The target is a PilZ domain-containing protein from Leptospira, and the binder is a small helical protein of 83 residues.

Target sequence: MADSKQSIFSDSYSKYGGAKQKRKDARVKLDVPCTVELVKTKTGPVTGHLSDLGTGGLAFQTTAIFYEGDHVKIQFSLNQNPLEIMGTVHRTAGKTTSVIFKPLAASEHQIVQEFIHKHYFDPKLKK

Starting binder: SVASLSLAEVLRRAAEMKRFHDEVNRRIDEVLAKLAKVKAAGKEGSAEGKALQEELSELYDMNFFSHNMMKQYDARYNALMAQ

A model of the two together, with the target as the first chain:
Amino acid sequence: MADSKQSIFSDSYSKYGGAKQKRKDARVKLDVPCTVELVKTKTGPVTGHLSDLGTGGLAFQTTAIFYEGDHVKIQFSLNQNPLEIMGTVHRTAGKTTSVIFKPLAASEHQIVQEFIHKHYFDPKLKK
Amino acid sequence: SVASLSLAEVLRRAAEMKRFHDEVNRRIDEVLAKLAKVKAAGKEGSAEGKALQEELSELYDMNFFSHNMMKQYDARYNALMAQ
């Protein structure tokens, strides 16, 4: 009685722990220009390129130096949709800086989610 | 958005995503079997072993994404049935 709702899928689908286990979000590889700016300082924006993207975070490459805990504003476009996303630097390794997002607004989340969907289902992008 | 899909649209997207999810899982099985052979041969650090590990990582991302989308389609379906 408590579980009156039904799944539209006839069988179990969590074979490899694709449900909520140790994974945070799916990431797709990409090469998209971006600008990154420290929120609290007078340093101007620096340029870089996104190297991966998910709904919970991204990584970008730049010659500029960022430190764990830095609050950043990141601007880029996906499928002609400009995005301005806030986040916190989680890790740096060489030229790569990883960022965990401040929770995305629903519209931002949809733009990123649709981009990832297209990435997996667009034959041109799958190669 | 998923929240605005019609019943027909959600069913179509769910079926497509299920097929994708099943294919991803089948490929994970294949890659795991190949990695087991590479490990038995002591070749995990070889170019082949590293390429397989990278492919597996990508497949796990695809598995996670498709699973999450299936949950969203399920939730939308249930919302439509409750109206």

The structures and outcomes described here are all computed, none of them measured, so every statement about binding is a model's prediction and not an experimental finding.

The first design carries three edits on the binder's first helix, p.Arg13Lys, p.Ala14His and p.Glu16Asp, and the calculation neither favors nor disfavors them. In the starting design, Arg13 forms a salt bridge with the target's Glu114, Ala14 packs against Ile8 and Phe9, and Glu16 lies on Phe121. Lys13 and Asp16 lose those contacts, while His14 keeps Ile8 and hydrogen-bonds to its backbone. That new bond may offset some of the losses, though the edits can't be separated. The starting design remains the best design so far.

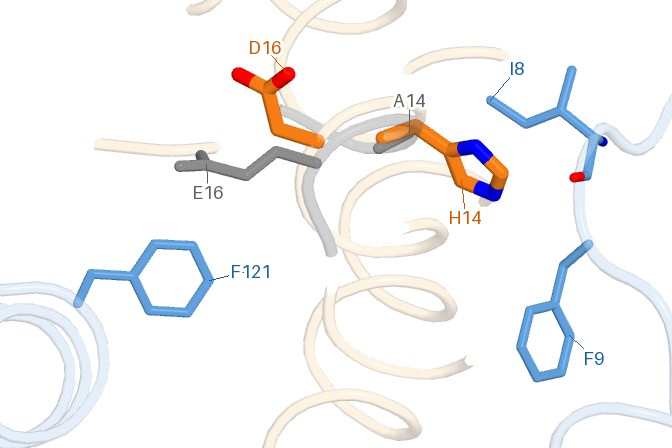
The p.Ala14His and p.Glu16Asp edits, with the old side chains in gray, the new ones in orange and the target's Ile8, Phe9 and Phe121 in blue. Dashes in these pictures mark polar contacts in a single prediction; some don't hold up in repeat predictions, and the text doesn't count them.

The next design makes one edit, p.Ser1Phe, in the loop at the start of the binder. It is strongly disfavored by the calculation. Ser1 is small and polar, and it rests on the target's Gln110. With Phe1 the model no longer settles on a reliable placement for the binder, so there are no new contacts to compare. A large, greasy ring may simply suit this polar neighbor poorly. The edit is dropped.

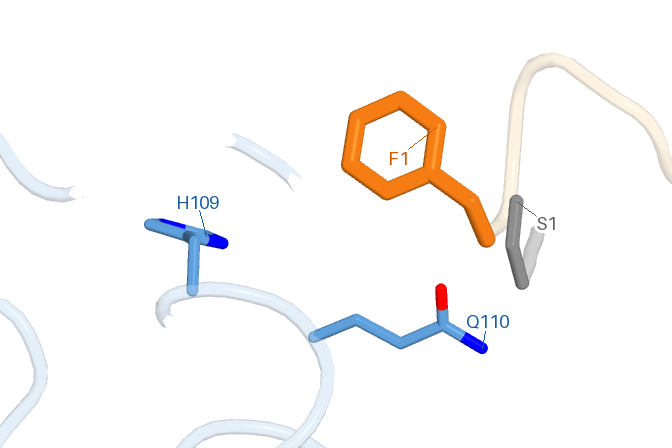
The p.Ser1Phe edit, shown with His109 and Gln110 of the target.

Now p.Glu16Val, alone, on the first helix. The calculation disfavors it by a wide margin. Glu16 packs against the target's Phe121, and with Val16 the predicted complex loses its definition. Contact with Phe121 can't be the whole story, because Asp16 also gave it up, in a design that held level. What Glu and Asp share, and Val lacks, is a negative charge, so the charge may be what matters here. The starting design still leads.

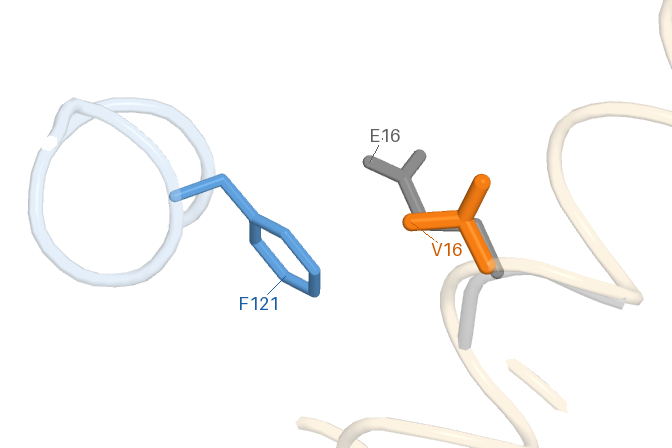
The p.Glu16Val edit, with the variant laid onto the earlier design's pose beside the target's Phe121.

On the second helix, p.Phe65Tyr adds a single hydroxyl group to an aromatic ring. This is strongly disfavored by the calculation. Phe65 packs against Ile116, His117 and Tyr120 of the target, and the tyrosine version yields no trustworthy pose. The two side chains are nearly the same size and both are aromatic, so the likely problem is the added polar group in a mostly greasy contact. Phe65 stays.

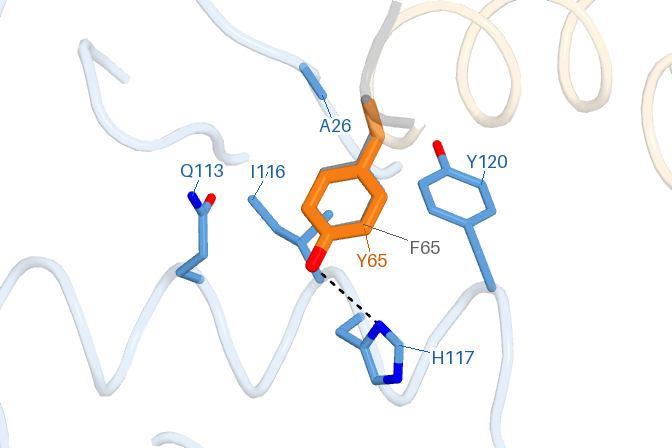
The p.Phe65Tyr edit, with Ala26, Gln113, Ile116, His117 and Tyr120 of the target.

Further along the second helix, p.Asp74Gln swaps an acid for a longer, neutral side chain, and the calculation disfavors it. Asp74 hydrogen-bonds to the target's Ser7 and to the backbone of Ile8, and it also packs on Ser7 and Phe9. Gln74 keeps only the Phe9 contact. A few new contacts appear elsewhere, including Leu11 on the target's Lys5, but they don't make up the difference. Loss of the negative charge is a plausible reason. Asp74 is kept.

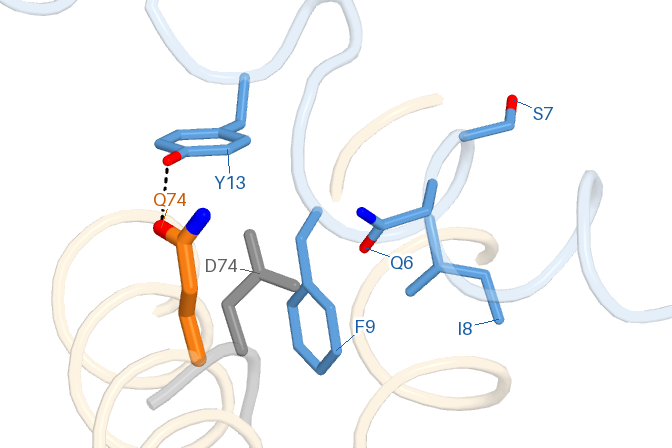
The p.Asp74Gln edit, with Gln6, Ser7, Ile8, Phe9 and Tyr13 of the target.

Three second-helix edits come together next: p.Ser57Arg, p.Tyr60Gln and p.Phe65Tyr. The calculation strongly disfavors the set. Ser57 has no steady contact with the target and Tyr60 only comes near Tyr16, whereas Phe65 sits in the packed contact described above. The combination gives no dependable pose. Since p.Phe65Tyr is enough to cause this by itself, the design says little about Arg57 or Gln60. None of the three is retained.

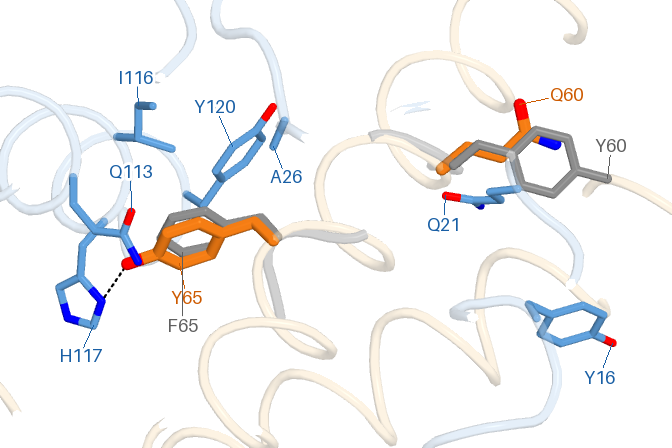
The p.Phe65Tyr and p.Tyr60Gln edits, with target residues including Tyr16, Gln21, Ile116, His117 and Tyr120.

Another trio, p.Met70Ile, p.Tyr73Lys and p.Asn78Gln, changes the far half of the second helix. It too is strongly disfavored by the calculation. Met70 packs on the target's Phe9 and Tyr13, Tyr73 sits loosely near Ile8 and His117, and Asn78 rests on Lys5. The model can't place the new version with any confidence. Replacing an aromatic ring with a charged lysine near greasy Ile8 may hurt, but nothing here isolates it. All three edits are set aside.

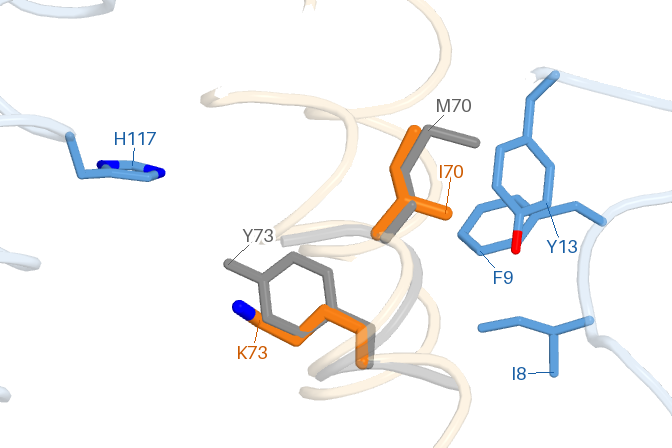
The p.Met70Ile and p.Tyr73Lys edits, with the variant laid onto the earlier design's pose near Ile8, Phe9, Tyr13 and His117 of the target.

The next design combines p.Lys18Tyr and p.Asp29Tyr on the first helix with p.Asp61Glu on the second, and the calculation disfavors it heavily. Lys18 pairs with the target's Asp11, Asp29 with Lys15, and Asp61 with Arg23. The first two edits remove charges that have opposite partners on the target, which may contribute, while Glu61 keeps its charge. No reliable pose emerges, so the shares can't be divided. The starting design is still the one to beat.

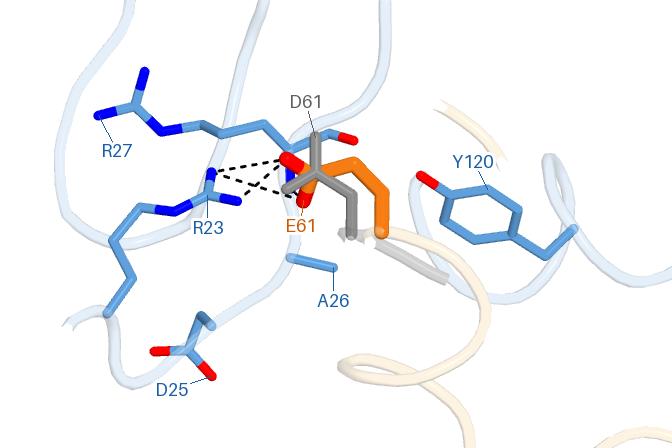
The p.Asp61Glu edit, with Arg23, Asp25, Ala26, Arg27 and Tyr120 of the target.

Back to a single edit on the second helix: p.Phe64His. It is disfavored by the calculation, though the complex keeps a defined pose. Phe64 spreads across four target residues, Arg23, Lys24, Asp25 and Ala26. His64 touches only Gln21, and a new contact between the binder's Asn63 and Tyr16 doesn't compensate. The smaller, more polar ring probably gives up too much greasy surface. Phe64 is restored.

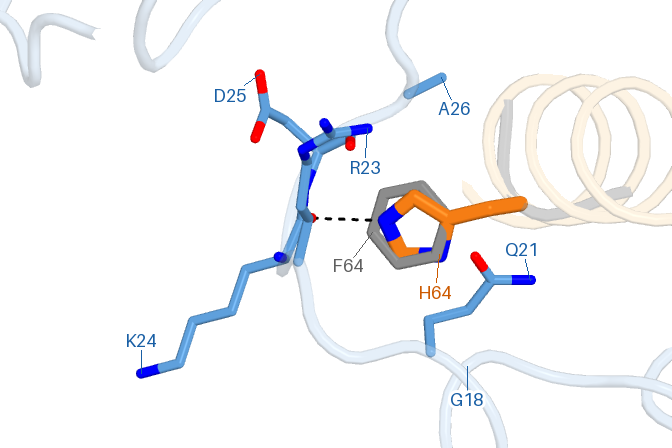
The p.Phe64His edit, with target residues including Gln21, Arg23, Lys24, Asp25 and Ala26.

The second helix also carries the next edit, p.His67Lys, and the calculation favors it. Both His67 and Lys67 pack on the target's Tyr13, so the position's own contact doesn't explain the result. The differences lie elsewhere: the binder's Asp61 now hydrogen-bonds to the backbone of Arg27, and Asn63 to the backbone of Lys15. These may account for the gain, although why this edit brings them is unclear. Lys67 is carried forward in the new best design so far.

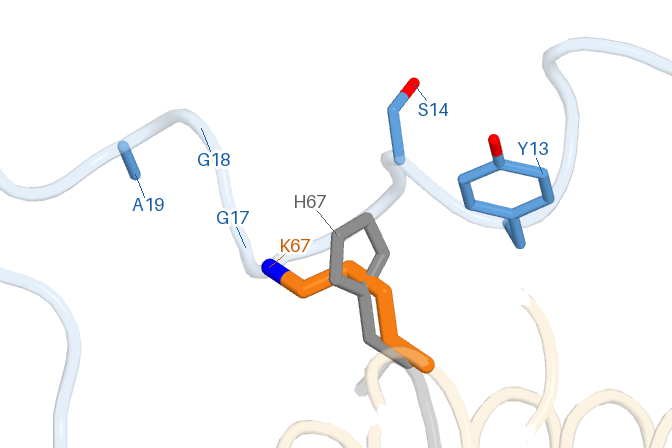
The p.His67Lys edit, with Tyr13, Ser14, Gly17, Gly18 and Ala19 of the target.

Built on that, a design brings in p.Lys18Gln, p.His21Arg and p.Asp74Glu. The calculation favors the combination, and all three edits are carried forward. Lys18 packs on the target's Phe9, while Gln18 makes only loose contact. His21 hydrogen-bonds to the backbone of Tyr13, whereas Arg21 forms a salt bridge with Asp11 and still packs on Tyr13. Glu74 loses Asp74's hydrogen bonds but keeps its charge and the Phe9 contact. The binder also shifts, which lets Lys67 pair with Asp11 and costs Asp29 its salt bridge with Lys15. The new charge pairing at Asp11 is a reasonable explanation, but no single edit is isolated.

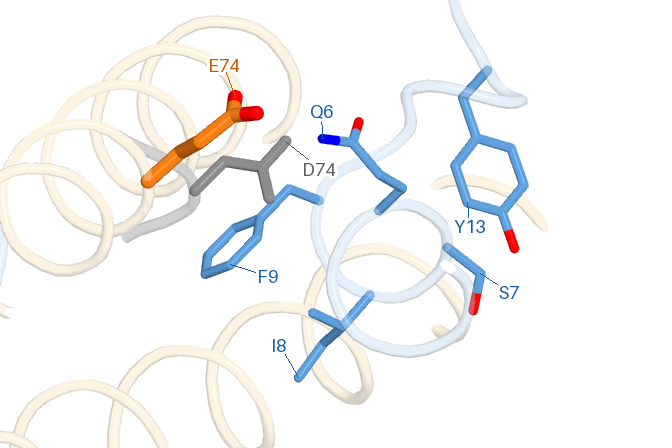
The p.Asp74Glu edit, with Gln6, Ser7, Ile8, Phe9 and Tyr13 of the target.

Next come p.Ala3Pro in the opening loop and p.Asp61Asn and p.Tyr77Phe on the second helix. Together they are disfavored by the calculation. Residue 3 touches nothing on the target in either version, and residue 77 packs on Phe9 in both. Asp61 packs on Ala26 and hydrogen-bonds to the backbone of Arg27, while Asn61 merely hovers nearby. Phe65 also loses Gln113. The looser hold at residue 61 may matter, but the set can't be untangled. The best design so far is unchanged.

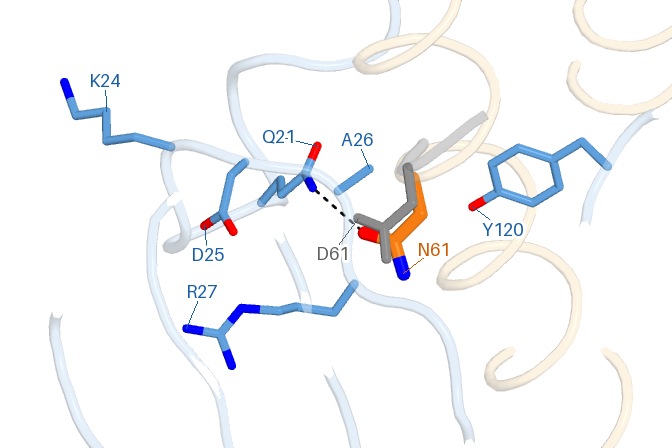
The p.Asp61Asn edit, with Gln21, Lys24, Asp25, Ala26, Arg27 and Tyr120 of the target.

Four edits follow: p.Phe20Gln and p.Asn25His on the first helix, p.Gln53Glu and p.Phe64Leu on the second. The calculation favors them as a group, and all four are carried forward. Phe20 packs on the target's Tyr120 and Phe121, and Gln20 keeps only Phe121. Residue 25 holds Tyr13 and Tyr16 either way, and residue 53 has no contact before or after. Leu64 covers less than Phe64, retaining Asp25, but it remains greasy. Elsewhere, Met17 gains His117 and Met62 gains Phe121, while Arg21 and Asp22 let go of Tyr13. With gains and losses this mixed, the contacts don't explain the result.

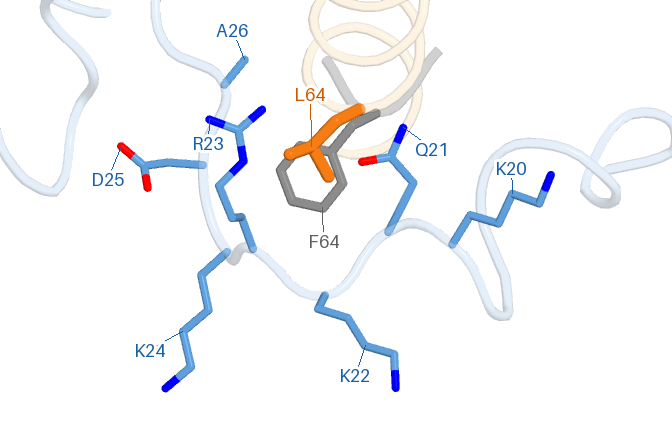
The p.Phe64Leu edit, with target residues including Gln21, Arg23, Lys24, Asp25 and Ala26.

A design with p.Ala3Pro, p.Arg26Lys and p.Asp61Asn revisits two earlier edits on the new background. This time the calculation shows no real preference. Residues 3 and 26 stay clear of the target throughout. Asp61 only comes near Ala26, Arg27 and Tyr120, while Asn61 packs on Ala26 and Tyr120 and hydrogen-bonds to the backbone of Arg27. Against that, Met17 loses Phe121 and Phe65 loses Tyr120, which may balance the account. The best design so far keeps its place.

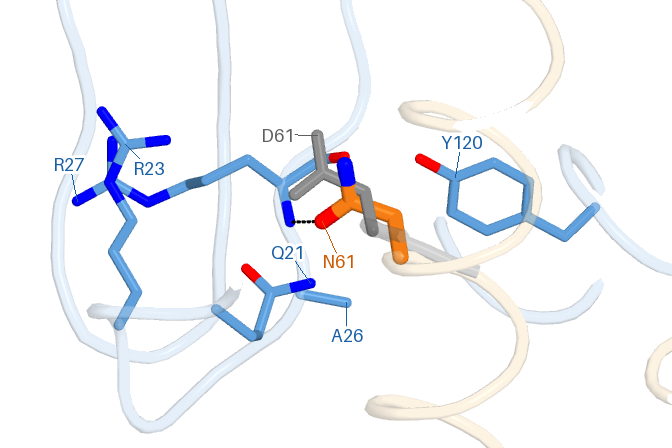
The p.Asp61Asn edit, with Gln21, Arg23, Ala26, Arg27 and Tyr120 of the target.

The following design pairs p.Arg21His and p.Asp22Phe on the first helix with p.Phe65Leu on the second, and it is disfavored by the calculation. Arg21 holds the target's Asp11 in a salt bridge, and His21 packs on Tyr13 instead, as does Phe22. Leu65 keeps Ile116, His117 and Phe121 but loses Gln113 and Tyr120. The lost charge pair and the smaller, non-aromatic side chain at 65 are both plausible causes, and the design can't tell them apart. All three edits are dropped.

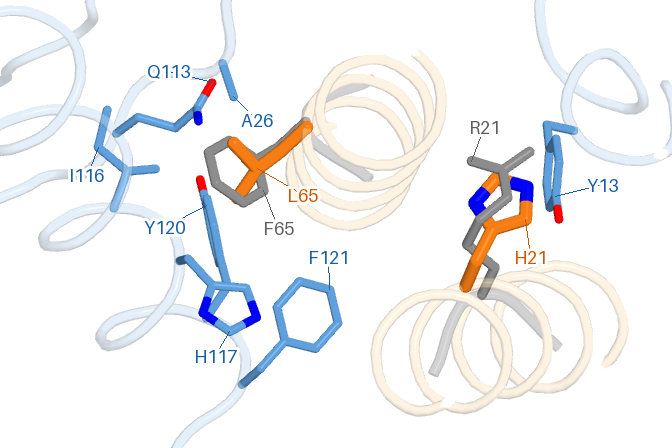
The p.Phe65Leu and p.Arg21His edits, with target residues including Tyr13, Gln113, Ile116, His117, Tyr120 and Phe121.

Four edits again: p.Met17Asp on the first helix, with p.Asn63Val, p.Glu74Phe and p.Ala75Val on the second. The calculation disfavors them. Met17 packs on the target's His117 and Phe121, Asn63 hydrogen-bonds to the backbone of Tyr16, and Glu74 packs on Phe9. Each replacement loses its contact, while residue 75 had none to lose. A charged Asp is a poor substitute for greasy Met beside Phe121, and Val can't form the hydrogen bond Asn63 makes, though their shares remain unknown. The best design so far stands.

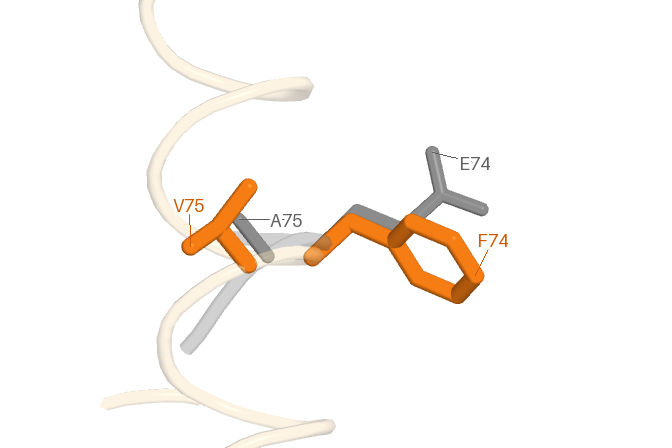
The p.Glu74Phe and p.Ala75Val edits, with the old binder laid onto the new pose and no target residue close enough to be drawn.

On the first helix, p.His25Ala trims a ring down to a methyl group. The calculation rates the two versions about equal. His25 and Ala25 both pack on the target's Tyr13 and Tyr16, so the ring appears to add little. Gln18 gains hydrogen bonds to the backbones of Ile8 and Ser10, while Ala14 loses Ile8. His25 stays in place.

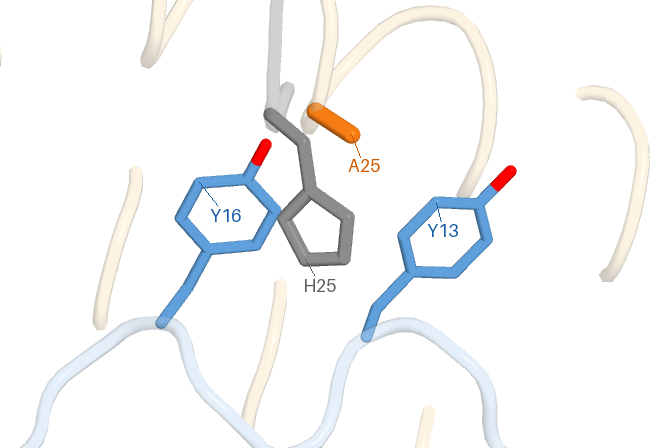
The p.His25Ala edit, with Tyr13 and Tyr16 of the target.

One more design combines p.Arg13Lys on the first helix with p.Ser57Asp and p.Tyr77Phe on the second, and it comes out level in the calculation. Residue 13 has no steady contact in either form, Asp57 only approaches the target's Lys20, and residue 77 packs on Phe9 with or without its hydroxyl. So little changes at the interface that a neutral result is unsurprising. None of these edits is adopted.

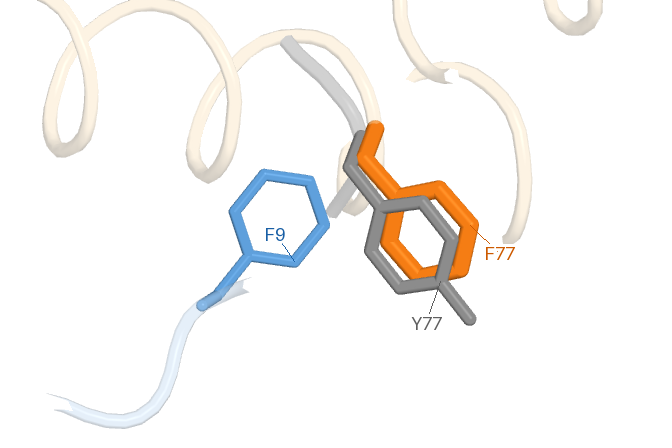
The p.Tyr77Phe edit, with Phe9 of the target.

The best design overall is therefore the one that added Gln20, His25, Glu53 and Leu64 to the earlier Lys67, Gln18, Arg21 and Glu74. The calculation favors it over the starting design by a large margin.

Best binder: SVASLSLAEVLRRAAEMQRQRDEVHRRIDEVLAKLAKVKAAGKEGSAEGKALEEELSELYDMNLFSKNMMKQYEARYNALMAQ

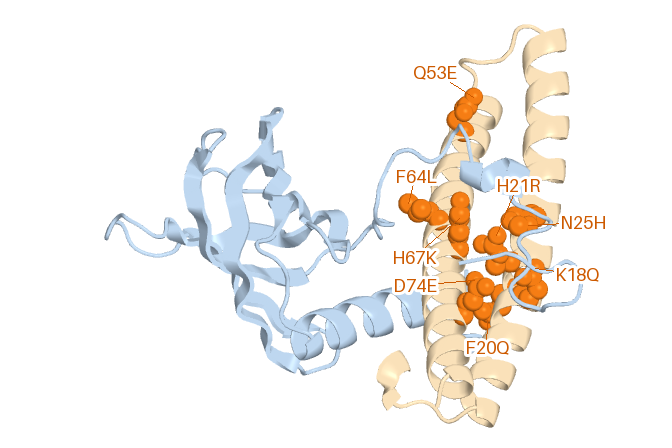
The whole final complex, with the target in pale blue, the binder in pale orange and the side chains that differ from the start as orange spheres.

What the predictions favor for this target is a greasy core with well-placed charges around it. Phe65 is the clearest anchor, packing among Gln113, Ile116, His117, Tyr120 and Phe121. Tyr is strongly disfavored there, and Leu appears only in a disfavored group, so an unmodified aromatic ring looks safest. Met17 and Met62 support it against Phe121, and Met70 covers Ile8 and Phe9. Position 64 seems to want a greasy side chain: His is disfavored alone, while Leu sits in a favored group.

Around that core, Arg21 is well matched to the target's Asp11, and Asn63 to the backbone of Tyr16. An acid suits position 74, where Gln is disfavored alone and Phe in a group. An acid also looks sensible at position 16, where Val is strongly disfavored. Glu54 and Glu58 are predicted to pair with the target's Lys29 and Lys127, though no design tests them.

Some positions look forgiving. Residue 25 packs on Tyr13 and Tyr16 as Asn, His or Ala, and the changes tried at 13 and 77 leave those positions' contacts in the best design as they were. Asn61 depends on its surroundings, falling in one disfavored group and one neutral one. The things to avoid are a bulky ring at position 1, polar additions at Phe65, and the loss of charges that have a partner on the target.